# Substitutions in a nanobody against a Knr4/Smi1-like protein

The target is a Knr4/Smi1-like domain-containing protein from Chitinophaga, and the sequence used may be a single domain of it.

Target sequence: MSNWTDDMIDYWRGRQVLLNEGTLIEMIAETESLICYRFPGDFKELYLQADGFATPGEADWPFCMWSLERITSEYLAHPTTDFIGFGEWIDTRTVIGFLKWKSGVYFQKQPQIAVAGTFRESLERMIDNEGQLQEES

The binder is a 115-residue nanobody with three binding loops, CDR1 to CDR3.

Starting sequence: QVQLVESGGGLVQAGGSLRLSCAASGFTDPPRLMYWYRQAPGKEREWVAAIITINGRTEYADSVKGRFTISRDNAKNTVYLQMNSLKPEDTAVYYCYVLKRRRYWGQGTQVTVSA

A model of the two together, with the target as the first chain:
């Protein structure tokens, strides 16, 4: 029986998403140190299997999940923010991510309202909504 | 196959300048972040500067702000550290560093600043 990360990866591969190889727990820890943030457990589970999406591709999926390197570089571009982005919609450049001081997933431009309660939930809801995600009302 | 090769170190008087280079090769995708670290004798390795190579934004340790400038040559996949107003406490081996899915360190280049 597959765990949720295997199912997620299989789904993305079926949509022609190219995935980076998984990272190591030591690399996640170094990223956490560089950005002063502890990633949630479900995020770590997935990144040990796949370090985000490889950017070039003919993917039939509208969302790009970032590598740890990109997560770090995007954070360091604006180092005074409490927001840790992990991905974006390609056409709108809408970014979602975490906040350092509360749980859940948030749009970068609307940090008042959670998009999803967990990282895993945000990804599962994208699958249920053809790659789109709406704010919780 | 990944290589980071530093150059440009040397001996310089206090108040002088040096320009370090780091040539990166062997990466399938170009690094998004490149760093300079340094290690003085008997001390732990410390971060000095970082550049986000795609948009050119930079960050510096407080001890070097205003004196050091990190920059990048897009065409050569090379990062530079311009070090001005050098002080004896800047004496160290300077290392280029990339973190992707692994840690990549250069072999280092010695900078010695005489009083």
């Amino acid at each position: 029986m597959s765990n949720w990360t295997d199912d997620m990866i299989d789904y993305w591969r079926g949509r022609q998403v190219l995935l980076n190889e998984g990272t190591l727990i030591e690399m996640i820890a170094e990223t956490e140190s560089l950005i002063c943030y502890r990633f949630p457990g479900d995020f770590k589970e997935l990144y040990l299997q796949a370090d985000g999406f490889a950017t070039p591709g003919e993917a039939d999926w509208p969302f790009c999940m970032w590598s740890l390197e990109r997560i770090t570089s995007e954070y360091l571009a604006h180092p005074t923010t409490d927001f840790i982005g992990f991905g974006e919609w390609i056409d709108t450049r809408t970014v979602i991510g975490f906040l350092k001081w509360k749980s859940g997933v948030y749009f970068q431009k609307q940090p008042q309202i959670a998009v999803a309660g967990t990282f895993r939930e945000s990804l599962e809801r994208m699958i249920d909504n053809e790659g789109q995600l709406q704010e919780e009302s | 196959q990944v290589q980071l090769v530093e150059s440009g170190g040397g001996l310089v008087q206090a108040g002088g300048s040096l320009r370090l280079s780091c040539a990166a090769s062997g990466f399938t995708d170009p690094p998004r972040l490149m760093y300079w670290y340094r290690q003085a004798p008997g001390k732990e390795r410390e971060w000095v500067a970082a550049i986000i190579t795609i948009n050119g934004r930079t960050e510096y340790a407080d001890s070097v702000k205003g004196r050091f400038t990190i920059s990048r040559d897009n065409a050569k996949n090379t990062v530079y550290l311009q070090m001005n107003s050098l002080k004896p406490e800047d004496t160290a081996v300077y290392y280029c560093y990339v973190l992707k899915r692994r840690r990549y360190w250069g072999q280092g280049t010695q900078v010695t600043v005489s009083a």

The site on the target spans two helical stretches, Glu26 to Leu34 and Glu69 to Ala77, and nearby loops carrying Asn20 to Leu24, Asp51 and Ala54. It mixes acidic side chains with nonpolar patches.

All structures and binding effects here come from computation, not experiment. Numbering is sequential along each chain and follows no antibody scheme. Each step makes substitutions in the parent, the best nanobody so far, and is judged against it.

## Step 1: Arg32 to Trp, Ile52 to Met, Asn55 to Gln

In CDR1, Arg32 lies against target Glu69 and the like-charged Arg70, with a backbone hydrogen bond to Glu69. In CDR2, Ile52 rests on target Ser73, Leu76 and Ala77, while Asn55 grazes Ala77.

Predicted affinity rises sharply, and this becomes the parent. Trp32 keeps the old contacts and adds a backbone hydrogen bond to Ser73, Met52 covers Ser73 and Leu76, and Gln55 hydrogen-bonds to Ser73 and Glu74. Less charge repulsion and a longer polar reach probably help, though this step cannot apportion the credit.

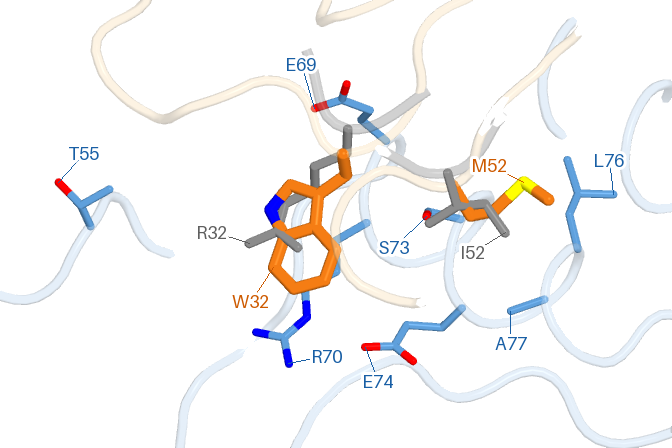
Arg32 to Trp and Ile52 to Met beside target Glu69, Arg70, Ser73 and Leu76, with old side chains gray, new ones orange and target residues blue. In every panel, a dashed line is a polar contact in that particular model; the discussion ignores those that don't recur across predictions.

## Step 2: Trp32 to Lys

Trp32 sits against target Glu69, Arg70 and Ser73.

With lysine, predicted affinity falls steeply, so the parent stays. The variant cannot be placed reliably on the target. Lysine probably gives up the ring's broad contact surface while returning a positive charge to the vicinity of Arg70.

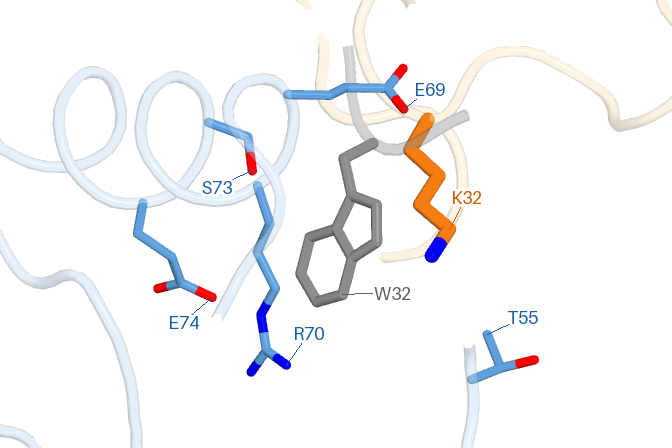
Trp32 to Lys near target Glu69, Arg70 and Ser73.

## Step 3: Leu33 to Val, Tyr97 to Arg, Arg103 to Ser

Leu33 in CDR1 touches target Thr72 and Leu76. In CDR3, Tyr97 hydrogen-bonds to target Glu30, and Arg103 forms a salt bridge with Glu30 while leaning on Met27.

Predicted affinity falls, and none is kept. Val33 retains the backbone bond to target Glu69 but now touches Ser73. Arg97 pairs with Glu30, Ser103 only brushes Met27, and binder Arg101 loses its salt bridge to target Asp51. The new ion pair apparently cannot offset these losses.

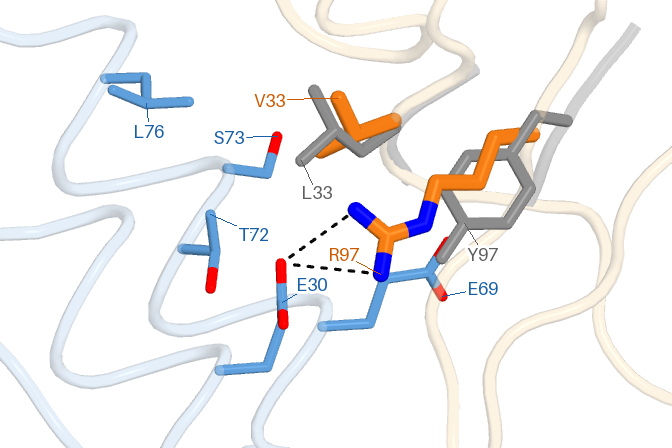
Leu33 to Val and Tyr97 to Arg with target Glu30, Thr72, Ser73 and Leu76.

## Step 4: Leu99 to Met

Leu99 in CDR3 nestles against target Met27 and Glu30.

The substitution raises predicted affinity and is carried forward. Met99 has the same partners, so the contacts alone do not explain the gain. Its flexible, unbranched chain may simply fit the helix surface better.

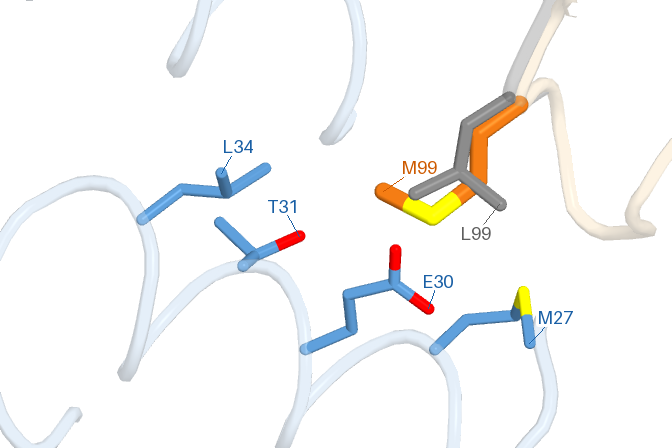
Leu99 to Met among target Met27, Glu30, Thr31 and Leu34.

## Step 5: Gln55 to Arg

Gln55 hydrogen-bonds to target Ser73 and Glu74 and touches Ala77.

A large fall in predicted affinity follows, and glutamine stays. Arg55 makes a salt bridge with Glu74 but no longer meets Ser73. Exposed ion pairs often gain little over contact with water, and the larger side chain may fit poorly here.

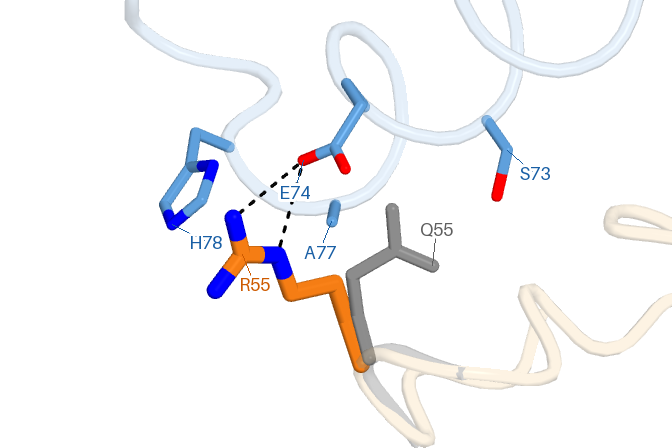
Gln55 to Arg beside target Ser73, Glu74 and Ala77.

## Step 6: Gln55 to Asn

The amide that bonds to target Ser73 and Glu74 now sits on a chain one carbon shorter.

Predicted affinity falls, leaving the parent unchanged. Asn55 touches Ala77 but makes neither hydrogen bond. Together with the arginine result, this suggests that the position suits a neutral polar group with glutamine's reach.

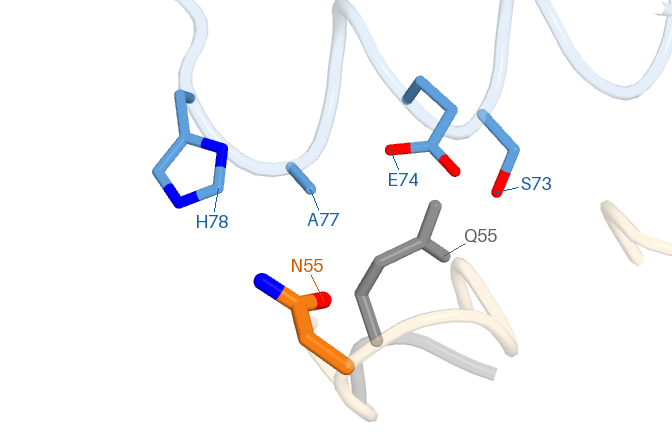
Gln55 to Asn beside target Ser73, Glu74 and Ala77.

## Step 7: Tyr97 to Phe, Val98 to Leu, Arg101 to Pro

All three lie in CDR3. Tyr97 hydrogen-bonds to target Glu30, and Val98 skims Glu69. Arg101 runs along target Asn20, Glu21 and Thr23 and pairs with Asp51.

The set is dropped after a steep fall in predicted affinity. No dependable binding pose emerges. Phenylalanine lacks the bonding hydroxyl, and proline removes a charge while constraining the backbone, but their effects cannot be separated from that of Leu98.

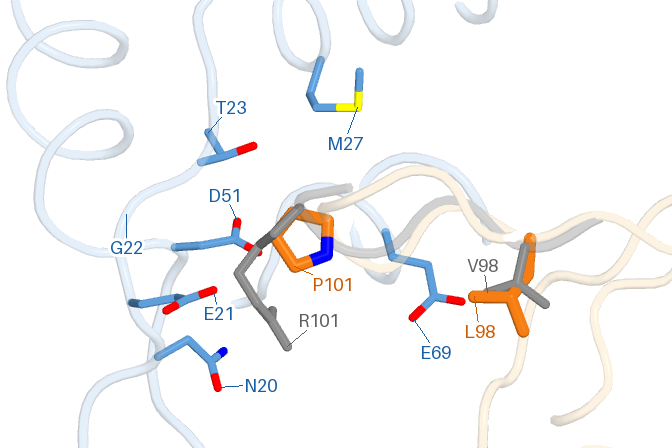
Arg101 to Pro and Val98 to Leu, overlaid on the parent's pose, near target Asn20, Asp51 and Glu69.

## Step 8: Arg57 to Leu

Arg57 in CDR2 hydrogen-bonds to the backbone of target Leu76 and touches Ala77 and Pro79.

Leucine lowers predicted affinity and is not retained. It reaches only Ala77, and binder Gln55 eases away from target Ser73. The lost contacts probably matter when nothing else compensates for them.

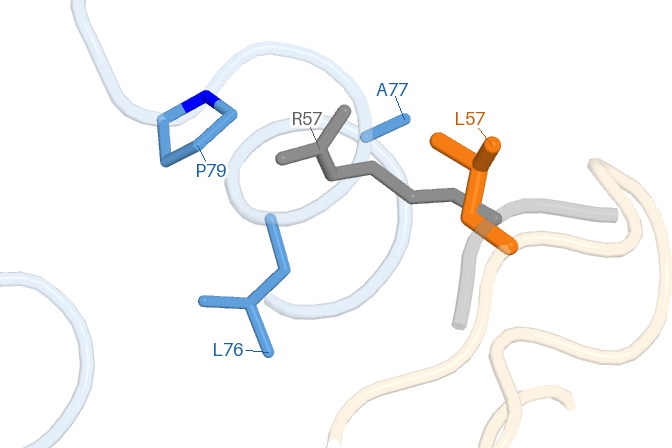
Arg57 to Leu next to target Leu76, Ala77 and Pro79.

## Step 9: Pro31 to Lys

Pro31 in CDR1 has only glancing contact with target Glu69.

Predicted affinity falls a long way, so proline stays. The variant finds no convincing position on the target. So slight a contact cannot explain this, but proline may hold the loop in shape for binder Trp32 and Leu33.

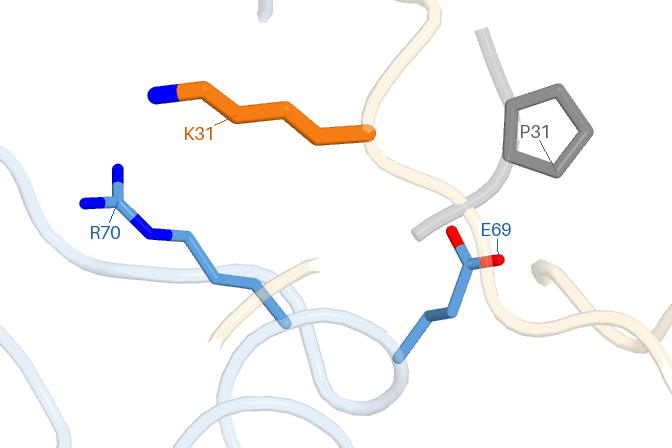
Pro31 to Lys, overlaid on the parent's pose, near target Glu69 and Arg70.

## Step 10: Arg57 to Leu, Tyr97 to Arg, Arg101 to Lys

Arg57 bonds to the target's Leu76 backbone, Tyr97 to Glu30, and Arg101 to Asp51.

Together the substitutions bring a large fall in predicted affinity and are discarded. The pose becomes uncertain. Lysine preserves the charge at 101 without arginine's flat, hydrogen-bonding tip, yet it cannot be singled out, since Leu57 is already unfavorable alone.

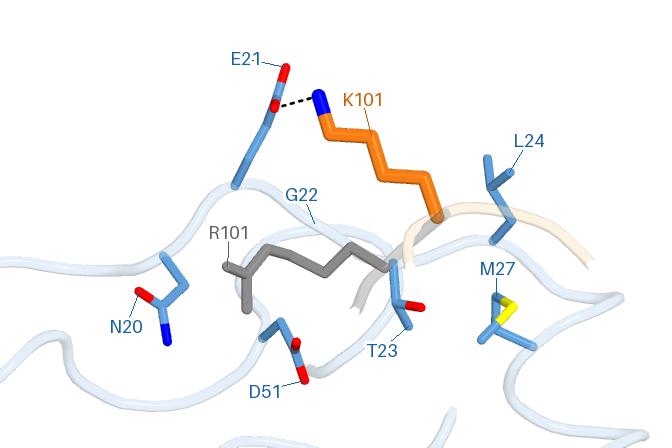
Arg101 to Lys with target Asn20, Glu21, Thr23 and Asp51.

## Step 11: Thr28 to Leu, Ile54 to Gly, Arg57 to Ile

Thr28 in CDR1 just reaches target Thr55. In CDR2, Ile54 has no lasting target contact, while Arg57 meets target Leu76, Ala77 and Pro79.

Predicted affinity rises, giving a new parent. Leu28 settles on target Ala54, and neighboring binder Asp29 gains contact with Ala54 and a hydrogen bond to target Asn20, although it lies near the like-charged Glu69. Gly54 stays clear of the target, Ile57 touches only Ala77, and binder Gln55 loses its bond to target Ser73.

The new CDR1 contacts may outweigh these losses, and glycine may relax CDR2. No substitution is isolated, but Arg57's hydrogen bond appears dispensable in this setting.

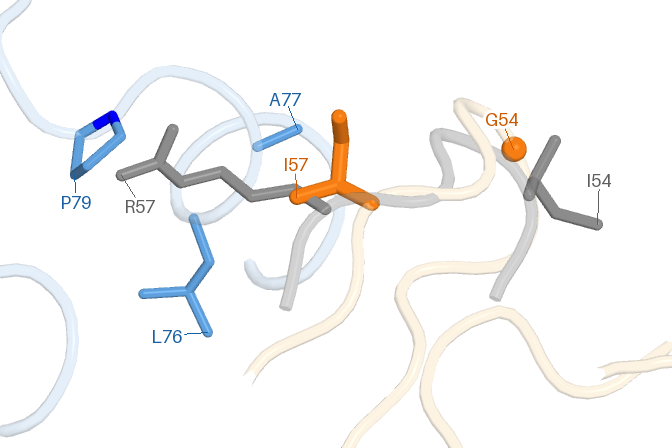
Arg57 to Ile and Ile54 to Gly, with target Leu76, Ala77 and Pro79.

## Step 12: Pro31 to Ala

Pro31 still makes only marginal contact with target Glu69.

Alanine is rejected as predicted affinity falls sharply, again without a trustworthy pose. A small neutral residue fares badly just as a long charged one does, which supports a role for proline in shaping the backbone.

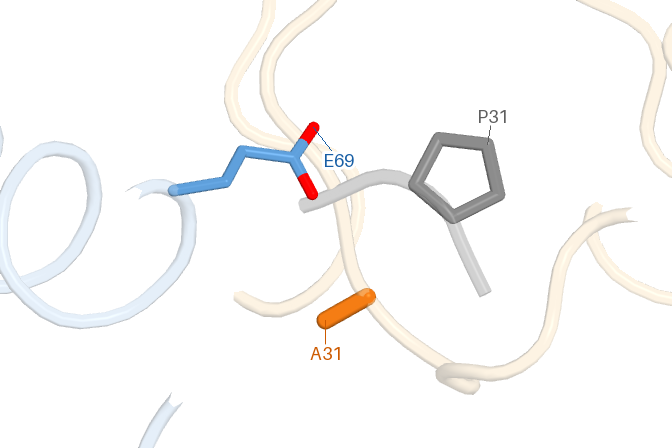
Pro31 to Ala, overlaid on the parent's pose, near target Glu69.

## Step 13: Trp32 to Arg, Met52 to Ile, Gln55 to Asn

This reverses step 1. Trp32 contacts target Glu69, Arg70 and Ser73, Met52 covers Ser73, Leu76 and Ala77, and Gln55 bonds to Glu74.

Predicted affinity falls heavily, and the parent stands. Arg32 again sits near Arg70 and lacks the backbone bond to Ser73, Ile52 misses Ser73, and Asn55 loses Glu74. Binder Leu28 and Asp29 also let go of target Ala54. The trio from step 1 thus seems to matter in this background too.

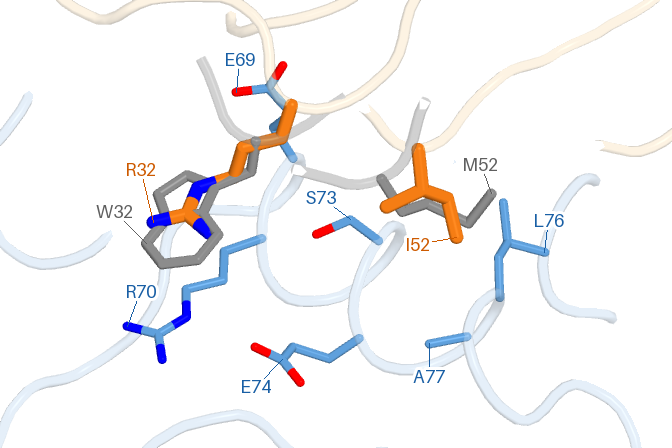
Trp32 to Arg and Met52 to Ile beside target Glu69, Arg70, Ser73 and Leu76.

## Step 14: Met52 to Asn, Arg101 to Tyr, Arg102 to Ile

Met52 lies on target Ser73, Leu76 and Ala77. In CDR3, Arg101 follows the target's Asn20 to Thr23 loop and pairs with Asp51, while Arg102 touches Leu24.

The result is a large fall in predicted affinity, and nothing carries forward. No pose is well supported. A polar residue on a largely nonpolar patch and the removal of Asp51's partner are both plausible causes.

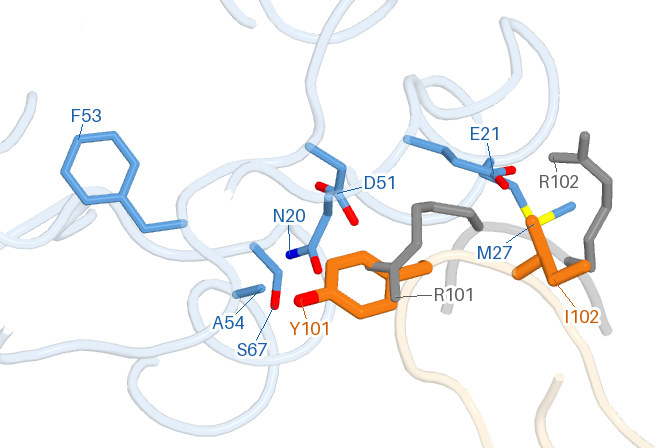
Arg101 to Tyr and Arg102 to Ile, overlaid on the parent's pose, near target Asn20, Met27 and Asp51.

## Step 15: Leu28 to Glu, Asp29 to Ser, Arg102 to Glu

Leu28 and Asp29 both touch target Ala54, Asp29 bonds to Asn20, and Arg102 rests on Leu24.

Predicted affinity falls far below that of the parent, which is kept. The arrangement of the complex is unresolved. The added glutamates may be repelled by this acidic site, and serine may be too short to replace Asp29.

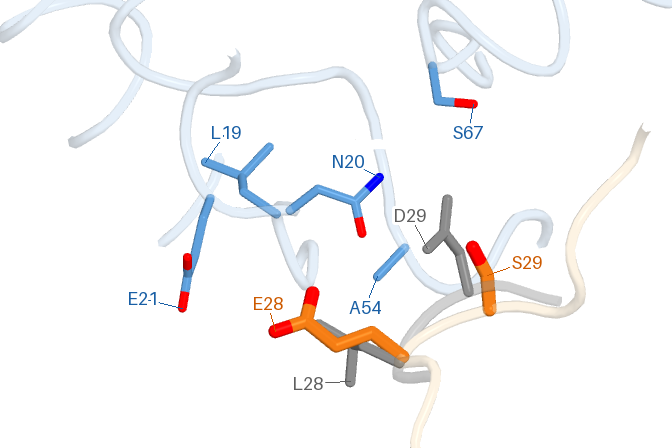
Asp29 to Ser and Leu28 to Glu, overlaid on the parent's pose, near target Asn20, Glu21 and Ala54.

## Step 16: Met52 to Asn, Met99 to Tyr, Arg101 to Met

Met52 covers target Ser73, Leu76 and Ala77, Met99 meets Met27 and Glu30, and Arg101 pairs with Asp51.

This combination also lowers predicted affinity greatly and is set aside. It yields no credible pose. Methionine cannot form the salt bridge and tyrosine may crowd the helix, though Asn52 could equally be responsible.

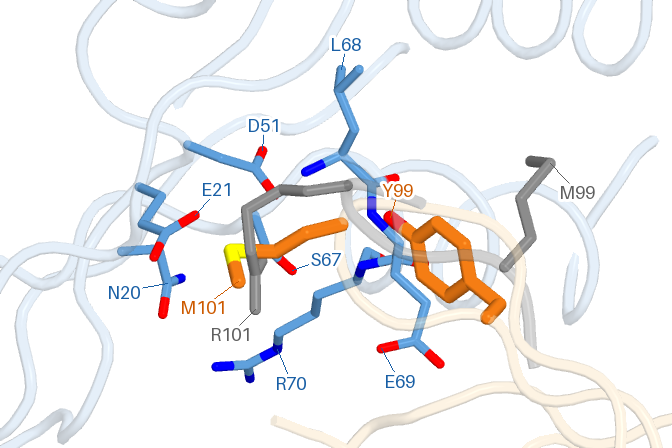
Arg101 to Met and Met99 to Tyr, overlaid on the parent's pose, near target Asn20, Asp51 and Glu69.

## Step 17: Leu28 to Arg, Lys100 to Tyr, Arg102 to Ala

Leu28 touches target Ala54. In CDR3, Lys100 forms a salt bridge with target Glu69, and Arg102 meets Leu24.

Predicted affinity falls sharply, and the parent remains. None of the new residues keeps a stable target contact, and binder Asp29 loses target Asn20 and Ala54. Weakening both CDR1 and CDR3 probably accounts for the decline.

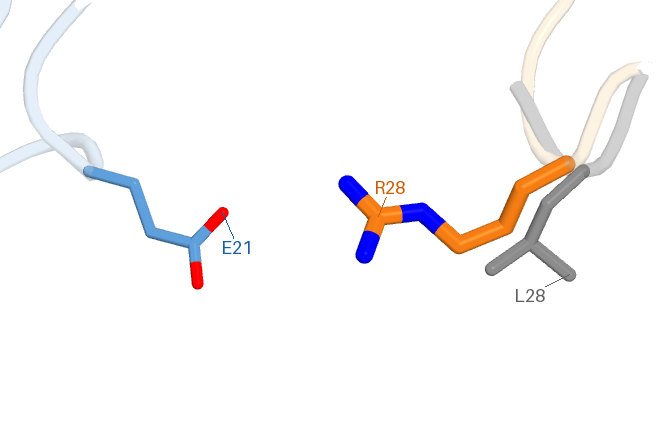
Leu28 to Arg near target Glu21, with the parent overlaid on the variant's pose.

## The resulting design

The best design comes from step 11 and includes the substitutions of steps 1 and 4. It carries Leu28, Trp32, Met52, Gly54, Gln55, Ile57 and Met99. Its predicted affinity is far above that of the start, and its interface is modelled with confidence.

Final sequence: QVQLVESGGGLVQAGGSLRLSCAASGFLDPPWLMYWYRQAPGKEREWVAAIMTGQGITEYADSVKGRFTISRDNAKNTVYLQMNSLKPEDTAVYYCYVMKRRRYWGQGTQVTVSA

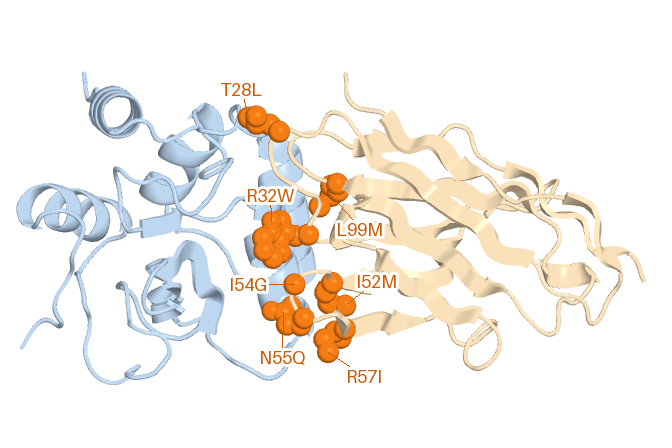
The whole final complex, with the target pale blue, the binder pale orange and side chains that differ from the start as orange spheres.

## What this target wants from a binder

Along the target's Glu69 to Ala77 helix, the predictions favor a broad uncharged ring at binder position 32 and a neutral amide of glutamine's length at 55, reaching Glu74. Binder Pro31 appears to prepare the backbone at 32 and 33 for hydrogen bonds to target Glu69.

They also favor nonpolar side chains on the target's nonpolar patches, most clearly binder Met99 against target Met27. Binder Met52 and Ile57 near target Ala77, and Leu28 with Asp29 near target Ala54 and Asn20, are supported only in combinations.

A positively charged CDR3 complements the acidic surface, with binder Lys100 pairing with target Glu69, Arg101 with Asp51, and Arg103 with Glu26 and Glu30. Every variant altering these binder residues has lower predicted affinity, though each carries other substitutions too.

The predictions argue against replacing binder Pro31, placing a positive charge at 32, shortening Gln55 or removing charge from CDR3. An extra salt bridge is not enough in itself: binder Arg55 forms one, and predicted affinity still falls sharply.